# Design review: a minibinder against a DUF695 protein

The target was a DUF695 domain-containing protein from Paenibacillaceae, and the sequence used may represent a single domain of it. Its modelled binding site comprised an exposed strand near the N-terminus, the adjoining sheet face and a neighboring helix.

Target sequence: MSDQWKVYLSKSKTLIRVDVGIIEDVPINDAVTLLEVNIKSRSFFSKKLDNELVGKVEDEIDSHLTDLDFVVGAITYADSKSFYYYTKQKDLLFNMLNKVLSKYKKLKCVISIGDDPNWQFYLENLYPDDLKSN

Starting binder, 64 residues: MSDILVYIDISLKGLNREERIRALREAREEVRRQIPEAGEADEDSYEIFMLFVRDVDYILFRRR

Structure prediction before any mutation:
């Protein structure tokens, strides 16, 4: 966990929260698995996300993370929110996420897992745009 | 060309709880300054302002 973060709004109107100092503080070659938790409302009548409830989910996930798990950021969309983790222990993190998320019946939560040893998603989608070139 | 419309940098080094509370207040004012329609503009601008502040609050007060 670093002490340097950014919060910014992209041209696509997505809100991004990112740990920008983490790449200096952690050997990223050892945390090669990216996990995304995408959270939406399960409500049939309202697509608006209950941000207080999502905050409880996030706090509970954070309370179970170890020093083998790295919180790198979050993206807020119009009707959903995604949290991003890199990990050295994908099976343990995946099992913990499933256990936590199953408690929240009003939310539709989807976990996605992928190998990303070079942290390409972090650099291209979370870290601010001045690293991109044309 | 950056595609960033609005941004806030947050440094946590050496901040105690009182300093984090002050940092949240200052960040709220800075976000409002960068999104001048947030208090009086359309509903989307206000919602974006509130979500922005929520993310800053997370960074400043998340558990460690």
């Amino acid at each position: 966990m670093s002490d340097q973060w950014k919060v910014y709004l992209s041209k696509s109107k997505t809100l991004i929260r990112v740990d920008v100092g983490i790449i200096e503080d952690v050997p990223i070659n050892d945390a090669v698995t990216l996990l995304e938790v995408n959270i939406k409302s399960r409500s049939f009548f309202s697509k608006k996300l209950d941000n207080e409830l999502v905050g409880k989910v996030e706090d509970e996930i954070d309370s179970h993370l170890t020093d083998l798990d790295f919180v790198v950021g979050a993206i807020t969309y119009a009707d959903s929110k995604s949290f991003y983790y890199y990990t050295k222990q994908k099976d343990l993190l995946f099992n913990m996420l499933n256990k936590v998320l199953s408690k929240y019946k009003k939310l539709k939560c989807v976990i996605s897992i992928g190998d990303d040893p070079n942290w390409q998603f972090y650099l291209e989608n979370l870290y601010p745009d001045d690293l991109k070139s044309n | 060309m950056s595609d960033i419309l609005v941004y806030i940098d947050i440094s946590l080094k050496g901040l105690n709880r009182e300093e984090r509370i002050r940092a949240l207040r200052e960040a709220r004012e800075e976000v409002r300054r960068q999104i001048p329609e947030a208090g009086e503009a359309d509903e989307d601008s206000y919602e974006i302002f509130m979500l922005f502040v929520r993310d800053v609050d997370y960074i400043l007060f998340r558990r460690r």

In the starting model, the binder's first strand and flanking loops formed backbone hydrogen bonds along the target from Asp3 to Lys11. The binder's second helix lay across the sheet, meeting both the hydrophobic Val7, Leu9 and Leu15 and the basic Arg17 and Lys81 of the target.

Every structure and binding outcome here came from computation rather than experiment. A script chose the binder substitutions, and each mutant was made from and compared with the current lead, initially the starting binder.

## Serine 11 to threonine and phenylalanine 52 to glutamine

Changing serine 11 to threonine and phenylalanine 52 to glutamine sharply decreased predicted affinity. On the binder's strand, Ser11 had hydrogen-bonded to target Gln4, while Phe52 on its second helix had rested against target Val7, Tyr8 and Leu15. The mutant could not be placed reliably on the target. Putting a polar amide on that hydrophobic patch was a plausible cause, although the substitutions were not tested separately.

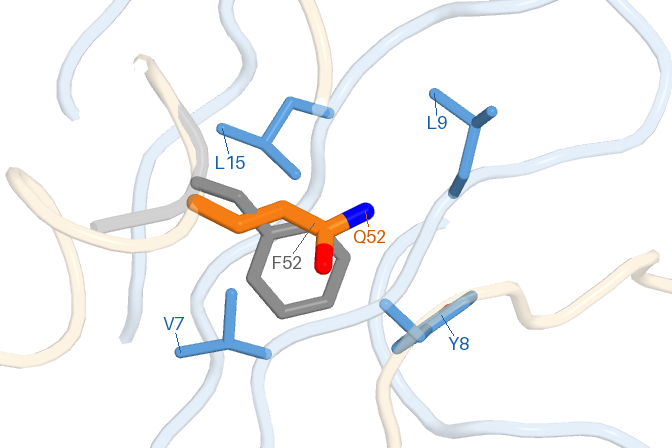
Phenylalanine 52 to glutamine, with the old side chain in gray, the new one in orange, and target Val7, Tyr8, Leu9 and Leu15 in blue. Dashes in these pictures mark polar contacts in a single prediction; the description keeps to bonds found in a majority of the models.

## Arginine 54 to tyrosine

The substitution of arginine 54 to tyrosine was disfavored by the calculation. Arg54, on the binder's second helix, had lain against target Asn51. Tyrosine kept that contact and hydrogen-bonded to the backbone of target Asn51 and Gly55. Packing was gained elsewhere, including binder Phe52 against target Leu9, although binder Asp9 stopped packing against target Lys6. These contacts did not readily explain the decline; removing a positive charge beside an acidic target helix may have contributed.

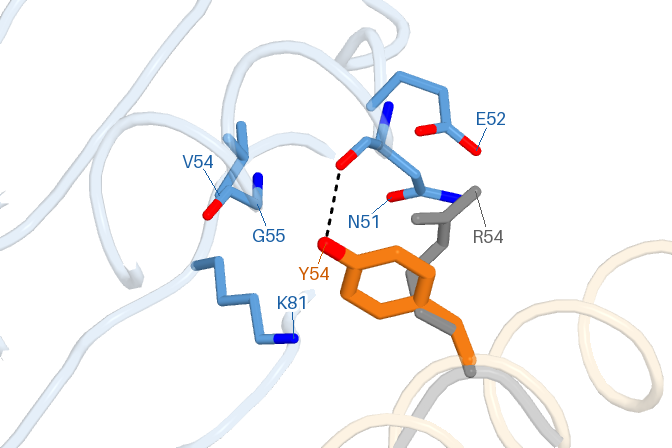
Arginine 54 to tyrosine beside target Asn51, Glu52 and Gly55.

## Isoleucine 4 to serine and isoleucine 10 to aspartate

With isoleucine 4 changed to serine and isoleucine 10 to aspartate, predicted affinity fell steeply. The binder's loop residue Ile4 had touched target Tyr8 and Pro128, and its strand residue Ile10 had paired with the backbone of target Trp5. No dependable binding arrangement emerged. Serine offers little hydrophobic surface and aspartate is a poor strand former, so either could have undermined the pairing.

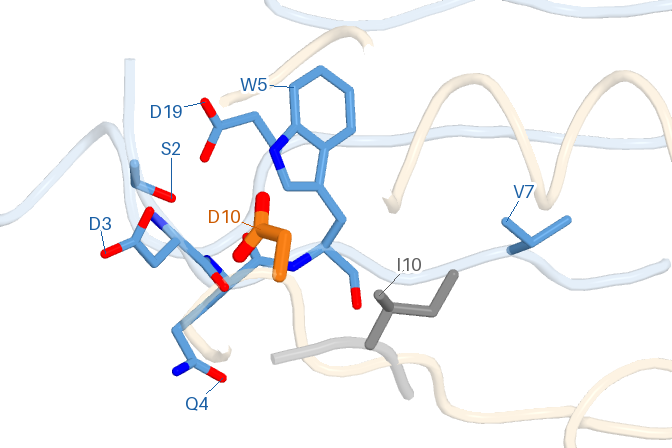
Isoleucine 10 to aspartate, overlaid on the parent's pose near target Gln4, Trp5 and Val7.

## Aspartate 55 to tryptophan and tyrosine 58 to histidine

The mutant combining aspartate 55 to tryptophan and tyrosine 58 to histidine was strongly disfavored by the calculation. From the binder's second helix, Asp55 had formed salt bridges with target Arg17 and Lys81. Binder Tyr58 had leaned on target Arg17 and Glu58 and hydrogen-bonded to target Asp62. The new complex was too uncertain to interpret. Tryptophan could not supply the negative charge, and histidine may have lacked tyrosine's reach, but their effects were not separable.

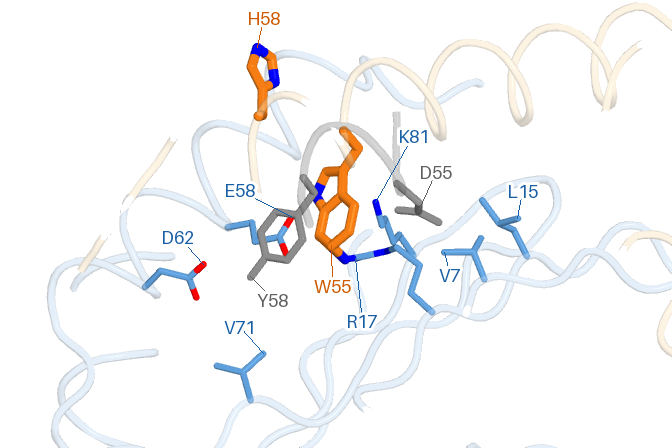
Aspartate 55 to tryptophan and tyrosine 58 to histidine, with target Arg17, Glu58, Asp62 and Lys81.

## Tyrosine 7 to lysine

Changing tyrosine 7 to lysine left predicted affinity essentially unchanged. Like the tyrosine, lysine at this strand position lay against target Tyr8. It added a salt bridge to target Asp130 but also approached the positively charged target Lys6, and binder Ile4 lost contact with target Pro128. The gains and costs may have cancelled, and the substitution was not carried forward.

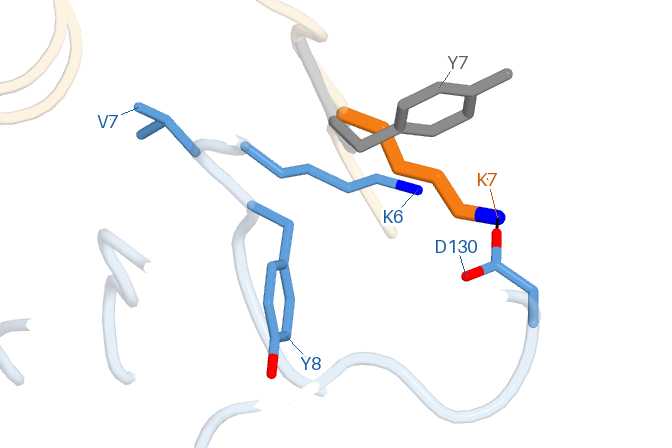
Tyrosine 7 to lysine among target Lys6, Tyr8 and Asp130.

## Aspartate 55 to arginine

Converting aspartate 55 to arginine produced a large decrease in predicted affinity. The binder's carboxylate had paired with target Arg17 and Lys81, and the mutant yielded no trustworthy complex. Arginine would bring a larger, positive side chain to that basic pair, making repulsion and crowding likely explanations. As a single substitution, it showed that position 55 mattered to the prediction in its own right.

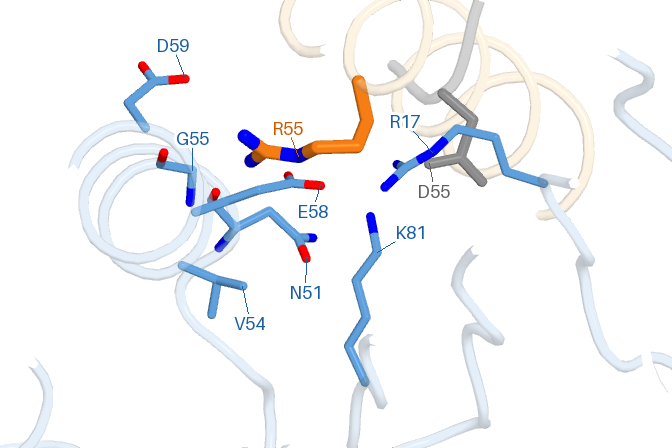
Aspartate 55 to arginine, superimposed on the parent's pose with target Arg17, Glu58 and Lys81.

## Valine 6 to tryptophan and aspartate 55 to phenylalanine

Together, valine 6 to tryptophan and aspartate 55 to phenylalanine were heavily disfavored by the calculation. Val6 in the binder's strand had hydrogen-bonded to the backbone of target Leu9, but the mutant's placement was unresolved. Losing the salt bridges of binder Asp55 would fit the earlier results at that position, though a bulky tryptophan in the paired strand could also have interfered.

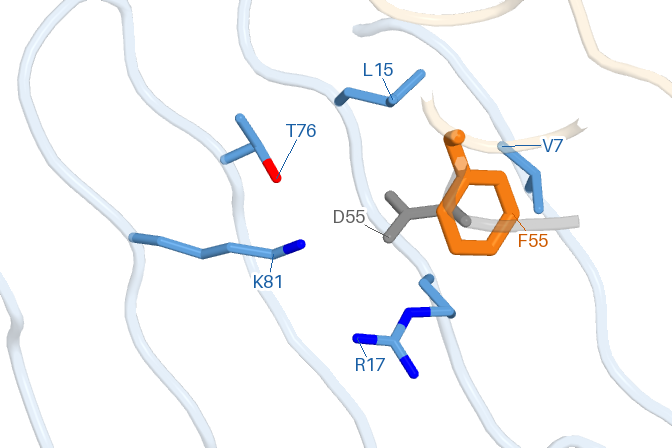
Aspartate 55 to phenylalanine near target Val7, Leu15, Arg17 and Lys81.

## Aspartate 42 to proline

Changing aspartate 42 to proline increased predicted affinity. Neither side chain, early in the binder's second helix, made a persistent contact with the target. Elsewhere, binder Leu5 gained packing against target Leu9, and binder Ile4 lost it against target Pro128. Direct contacts did not explain the gain, but proline can suit the start of a helix and may have steadied the fold. This mutant became the current lead.

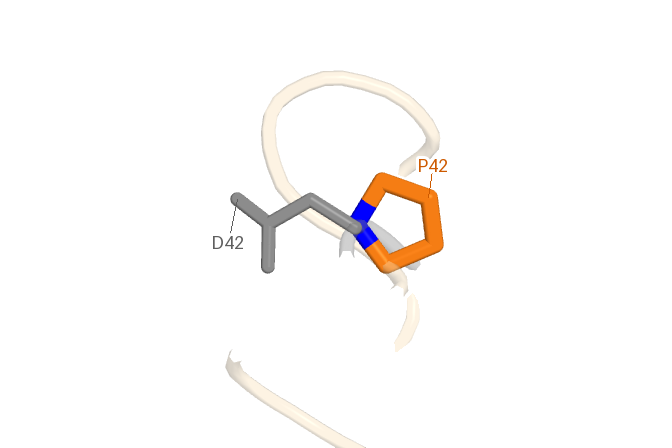
Aspartate 42 to proline, with no target residue close enough to be drawn.

## Isoleucine 8 to arginine and phenylalanine 52 to proline

When isoleucine 8 was changed to arginine and phenylalanine 52 to proline, predicted affinity dropped far below that of the current lead. Binder Ile8 had paired with the backbone of target Val7, a residue also covered by binder Phe52. No reliable docked structure was obtained. Proline here removed the aromatic ring and probably disturbed the middle of the helix, while arginine put a charge into the pairing strand. Either could have been responsible.

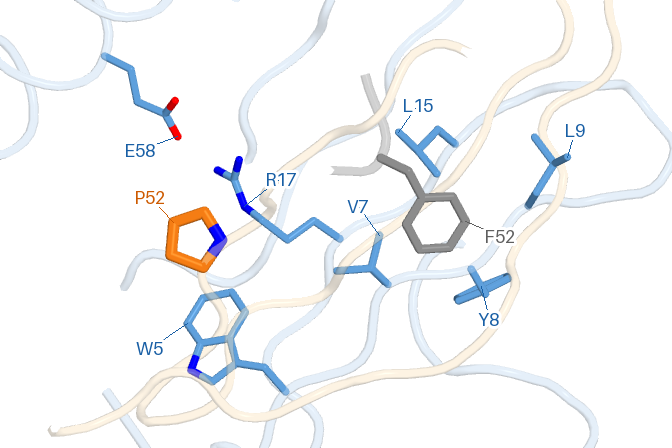
Phenylalanine 52 to proline, placed on the parent's pose beside target Val7, Tyr8, Leu9 and Leu15.

## Serine 2 to asparagine and arginine 54 to lysine

Pairing serine 2 to asparagine with arginine 54 to lysine decreased predicted affinity. In the binder's opening loop, Ser2 had only grazed target Lys11 and Asp130, and asparagine brushed Lys11 alone. At binder position 54, a salt bridge to target Glu52 replaced packing against target Asn51. Meanwhile, binder Asp3 lost its salt bridge to target Lys11, and binder Leu5 and Tyr7 lost packing against target Leu9 and Lys6, respectively. Those losses may have outweighed the new ion pair; keeping a positive charge at 54 was not enough in this combination.

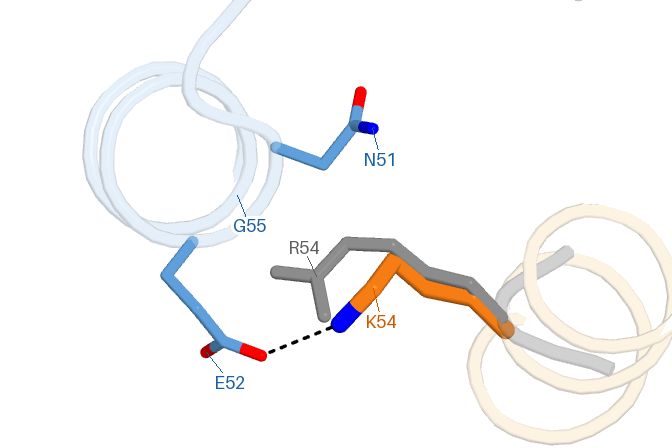
Arginine 54 to lysine with target Asn51, Glu52 and Gly55.

## Isoleucine 4 to tyrosine and arginine 54 to tyrosine

The combination of isoleucine 4 to tyrosine and arginine 54 to tyrosine was disfavored by a wide margin in the calculation. In the current lead, binder Ile4 contacted target Tyr8 and Asp130, and binder Arg54 contacted target Asn51. The mutant's contacts could not be assigned with confidence. Tyrosine at 54 had been less damaging alone in the starting binder, suggesting an additional cost at position 4.

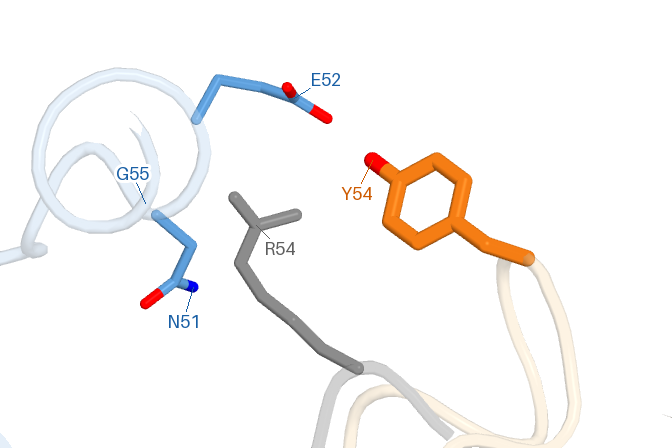
Arginine 54 to tyrosine, overlaid on the parent's pose near target Asn51, Glu52 and Gly55.

## Leucine 5 to tyrosine

The substitution of leucine 5 to tyrosine greatly decreased predicted affinity. In the binder's strand, Leu5 had made a backbone hydrogen bond with target Leu9 and nestled against target Leu9, Ser10 and Lys11. Tyrosine still touched Leu9 and Ser10 but lost the hydrogen bond and the Lys11 contact. Binder Arg62 also parted from target Trp5. The larger ring may have pried open this end of the strand pairing.

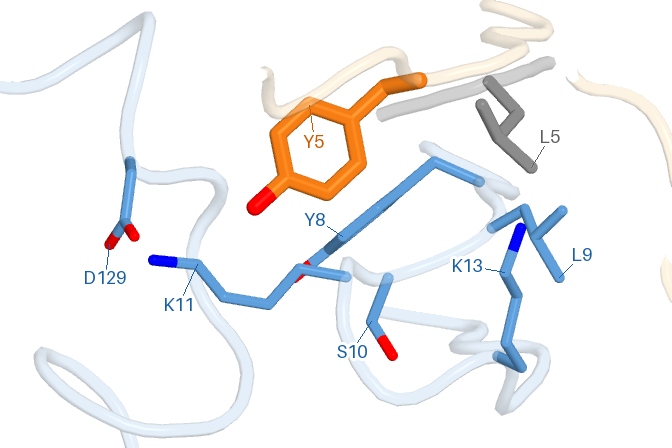
Leucine 5 to tyrosine alongside target Leu9, Ser10, Lys11 and Lys13.

## Glutamate 47 to glutamine and phenylalanine 52 to lysine

A mutant carrying glutamate 47 to glutamine and phenylalanine 52 to lysine was strongly disfavored by the calculation. Both sites lay on the binder's second helix, where Glu47 had made only glancing contact with target Lys48 and Phe52 had covered the target's hydrophobic patch. No convincing bound model resulted. Burying a lysine on that patch, near target Arg17, seemed the likelier problem, although it was not isolated.

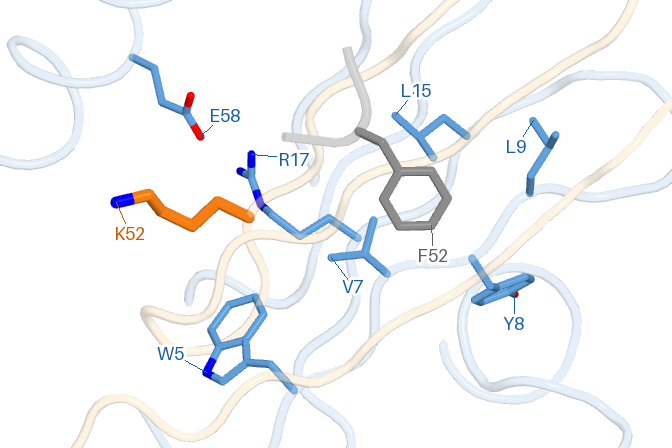
Phenylalanine 52 to lysine, superimposed on the parent's pose with target Val7, Tyr8, Leu15 and Arg17.

## Isoleucine 4 to tyrosine

With isoleucine 4 changed to tyrosine, predicted affinity decreased sharply. The binder's isoleucine had fitted against target Tyr8 and Asp130, whereas the mutant had no well-defined position on the target. This substitution was therefore sufficient for a large loss without any change at position 54. The site may suit a compact hydrophobic side chain better than a long aromatic one.

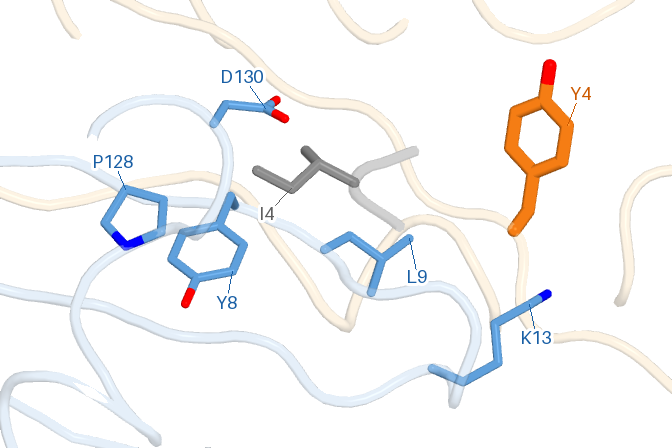
Isoleucine 4 to tyrosine, placed on the parent's pose near target Tyr8, Pro128 and Asp130.

## Tyrosine 7 to methionine and serine 11 to histidine

Together, tyrosine 7 to methionine and serine 11 to histidine were favored by the calculation. On the binder's strand, Met7 retained tyrosine's contacts with target Lys6 and Tyr8 and also reached target Pro128. Binder His11 rested against target Gln4, replacing serine's hydrogen bond. Flexible methionine may have fitted the surface more closely, and histidine offered more packing area, but neither could be credited alone. Both joined Pro42 in the current lead.

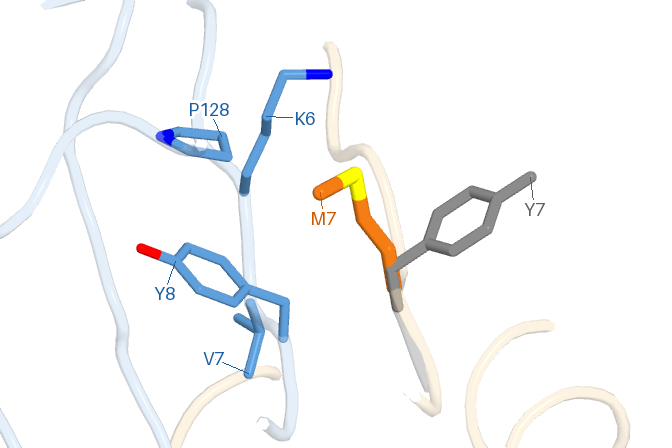
Tyrosine 7 to methionine among target Lys6, Tyr8 and Pro128.

## Phenylalanine 52 to tryptophan and arginine 64 to asparagine

Changing phenylalanine 52 to tryptophan and arginine 64 to asparagine brought a steep decrease in predicted affinity. Binder Phe52 had sat against target Val7, Tyr8 and Leu15, and the binder's terminal Arg64 against target Asp62 and Leu65. The mutant's binding mode remained uncertain. Tryptophan preserved aromatic character but may have been too large for the patch, and losing the terminal contacts could also have mattered.

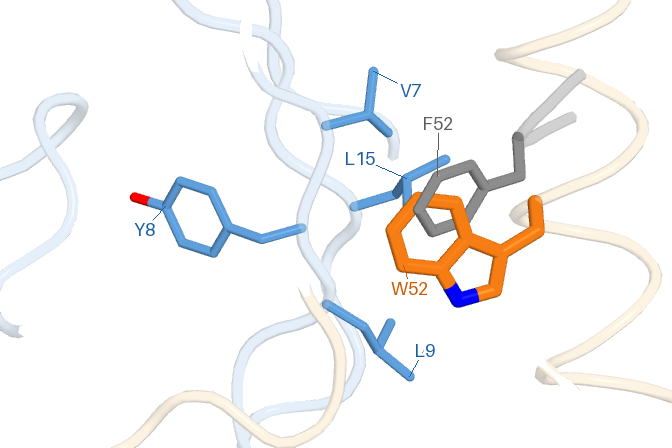
Phenylalanine 52 to tryptophan beside target Val7, Tyr8, Leu9 and Leu15.

## Leucine 12 to isoleucine and isoleucine 35 to leucine

When leucine 12 was changed to isoleucine and isoleucine 35 to leucine, predicted affinity increased. In the loop after the binder's first strand, Ile12 kept leucine's backbone hydrogen bond and packing with target Asp3. In its first helix, Leu35 lightly brushed target Leu9, where isoleucine had made no lasting contact.

Larger changes appeared elsewhere. Binder Arg62 gained a hydrogen bond to the backbone of target Gly55 and a salt bridge to target Asp59, and binder Arg63 met target Met1, while binder Tyr58 lost packing against target Asp62. Repacking within the binder may have adjusted its second helix, though the contribution of each substitution was unknown. Both were kept.

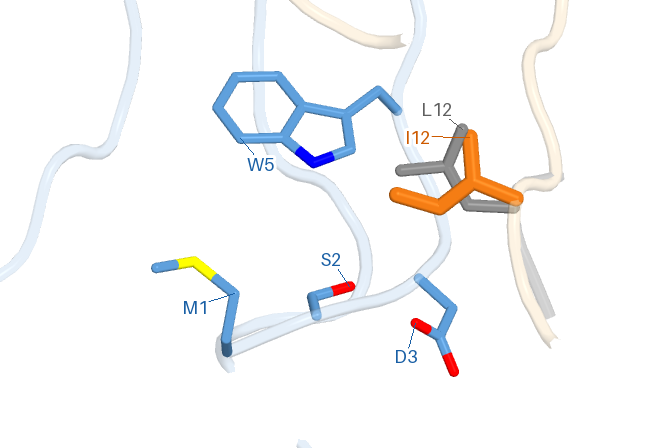
Leucine 12 to isoleucine near target Met1, Ser2, Asp3 and Trp5.

## The resulting design

The best design overall carried tyrosine 7 to methionine, serine 11 to histidine, leucine 12 to isoleucine, isoleucine 35 to leucine and aspartate 42 to proline. Its predicted affinity was far above that of the starting binder, and its interface was modelled with confidence.

Final binder: MSDILVMIDIHIKGLNREERIRALREAREEVRRQLPEAGEAPEDSYEIFMLFVRDVDYILFRRR

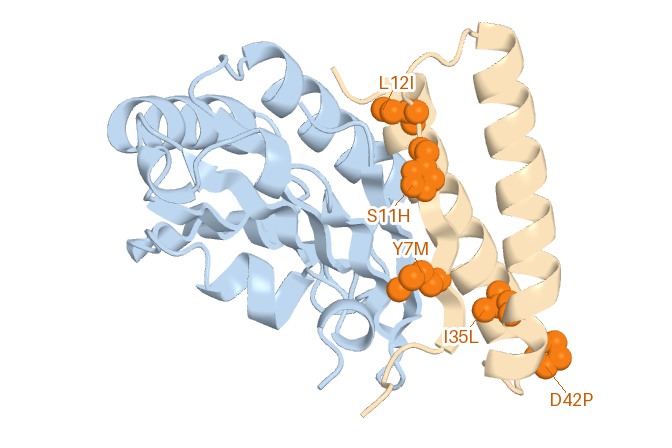
The final complex, with the target in pale blue, the binder in pale orange and side chains that differ from the start as orange spheres.

## What this target wants from a binder

The predictions favored a binder strand paired with the target's backbone from Asp3 to Lys11. Moderately sized aliphatic side chains suited binder positions 4 and 5, where tyrosine was strongly disfavored. Position 7 was more permissive: lysine was neutral, and methionine was favored together with histidine at 11.

On the binder's second helix, the favored designs all kept Phe52 on the hydrophobic patch around target Val7 and Leu15, and Asp55 against target Arg17 and Lys81. Every mutant with a polar, charged, proline or larger residue at 52 fared far worse in the calculation, though each carried another substitution. Charge reversal at 55 was strongly disfavored alone, as were aromatics there in combination. Binder Arg54, Tyr58 and Arg62 complemented the target's acidic helix with positive charges and hydrogen-bond donors, and no mutant replacing Arg54 was favored.

Overall, the predictions favored preserving the strand pairing, the phenylalanine and the aspartate, and seeking gains through side-chain packing along the strand and at positions with little direct target contact.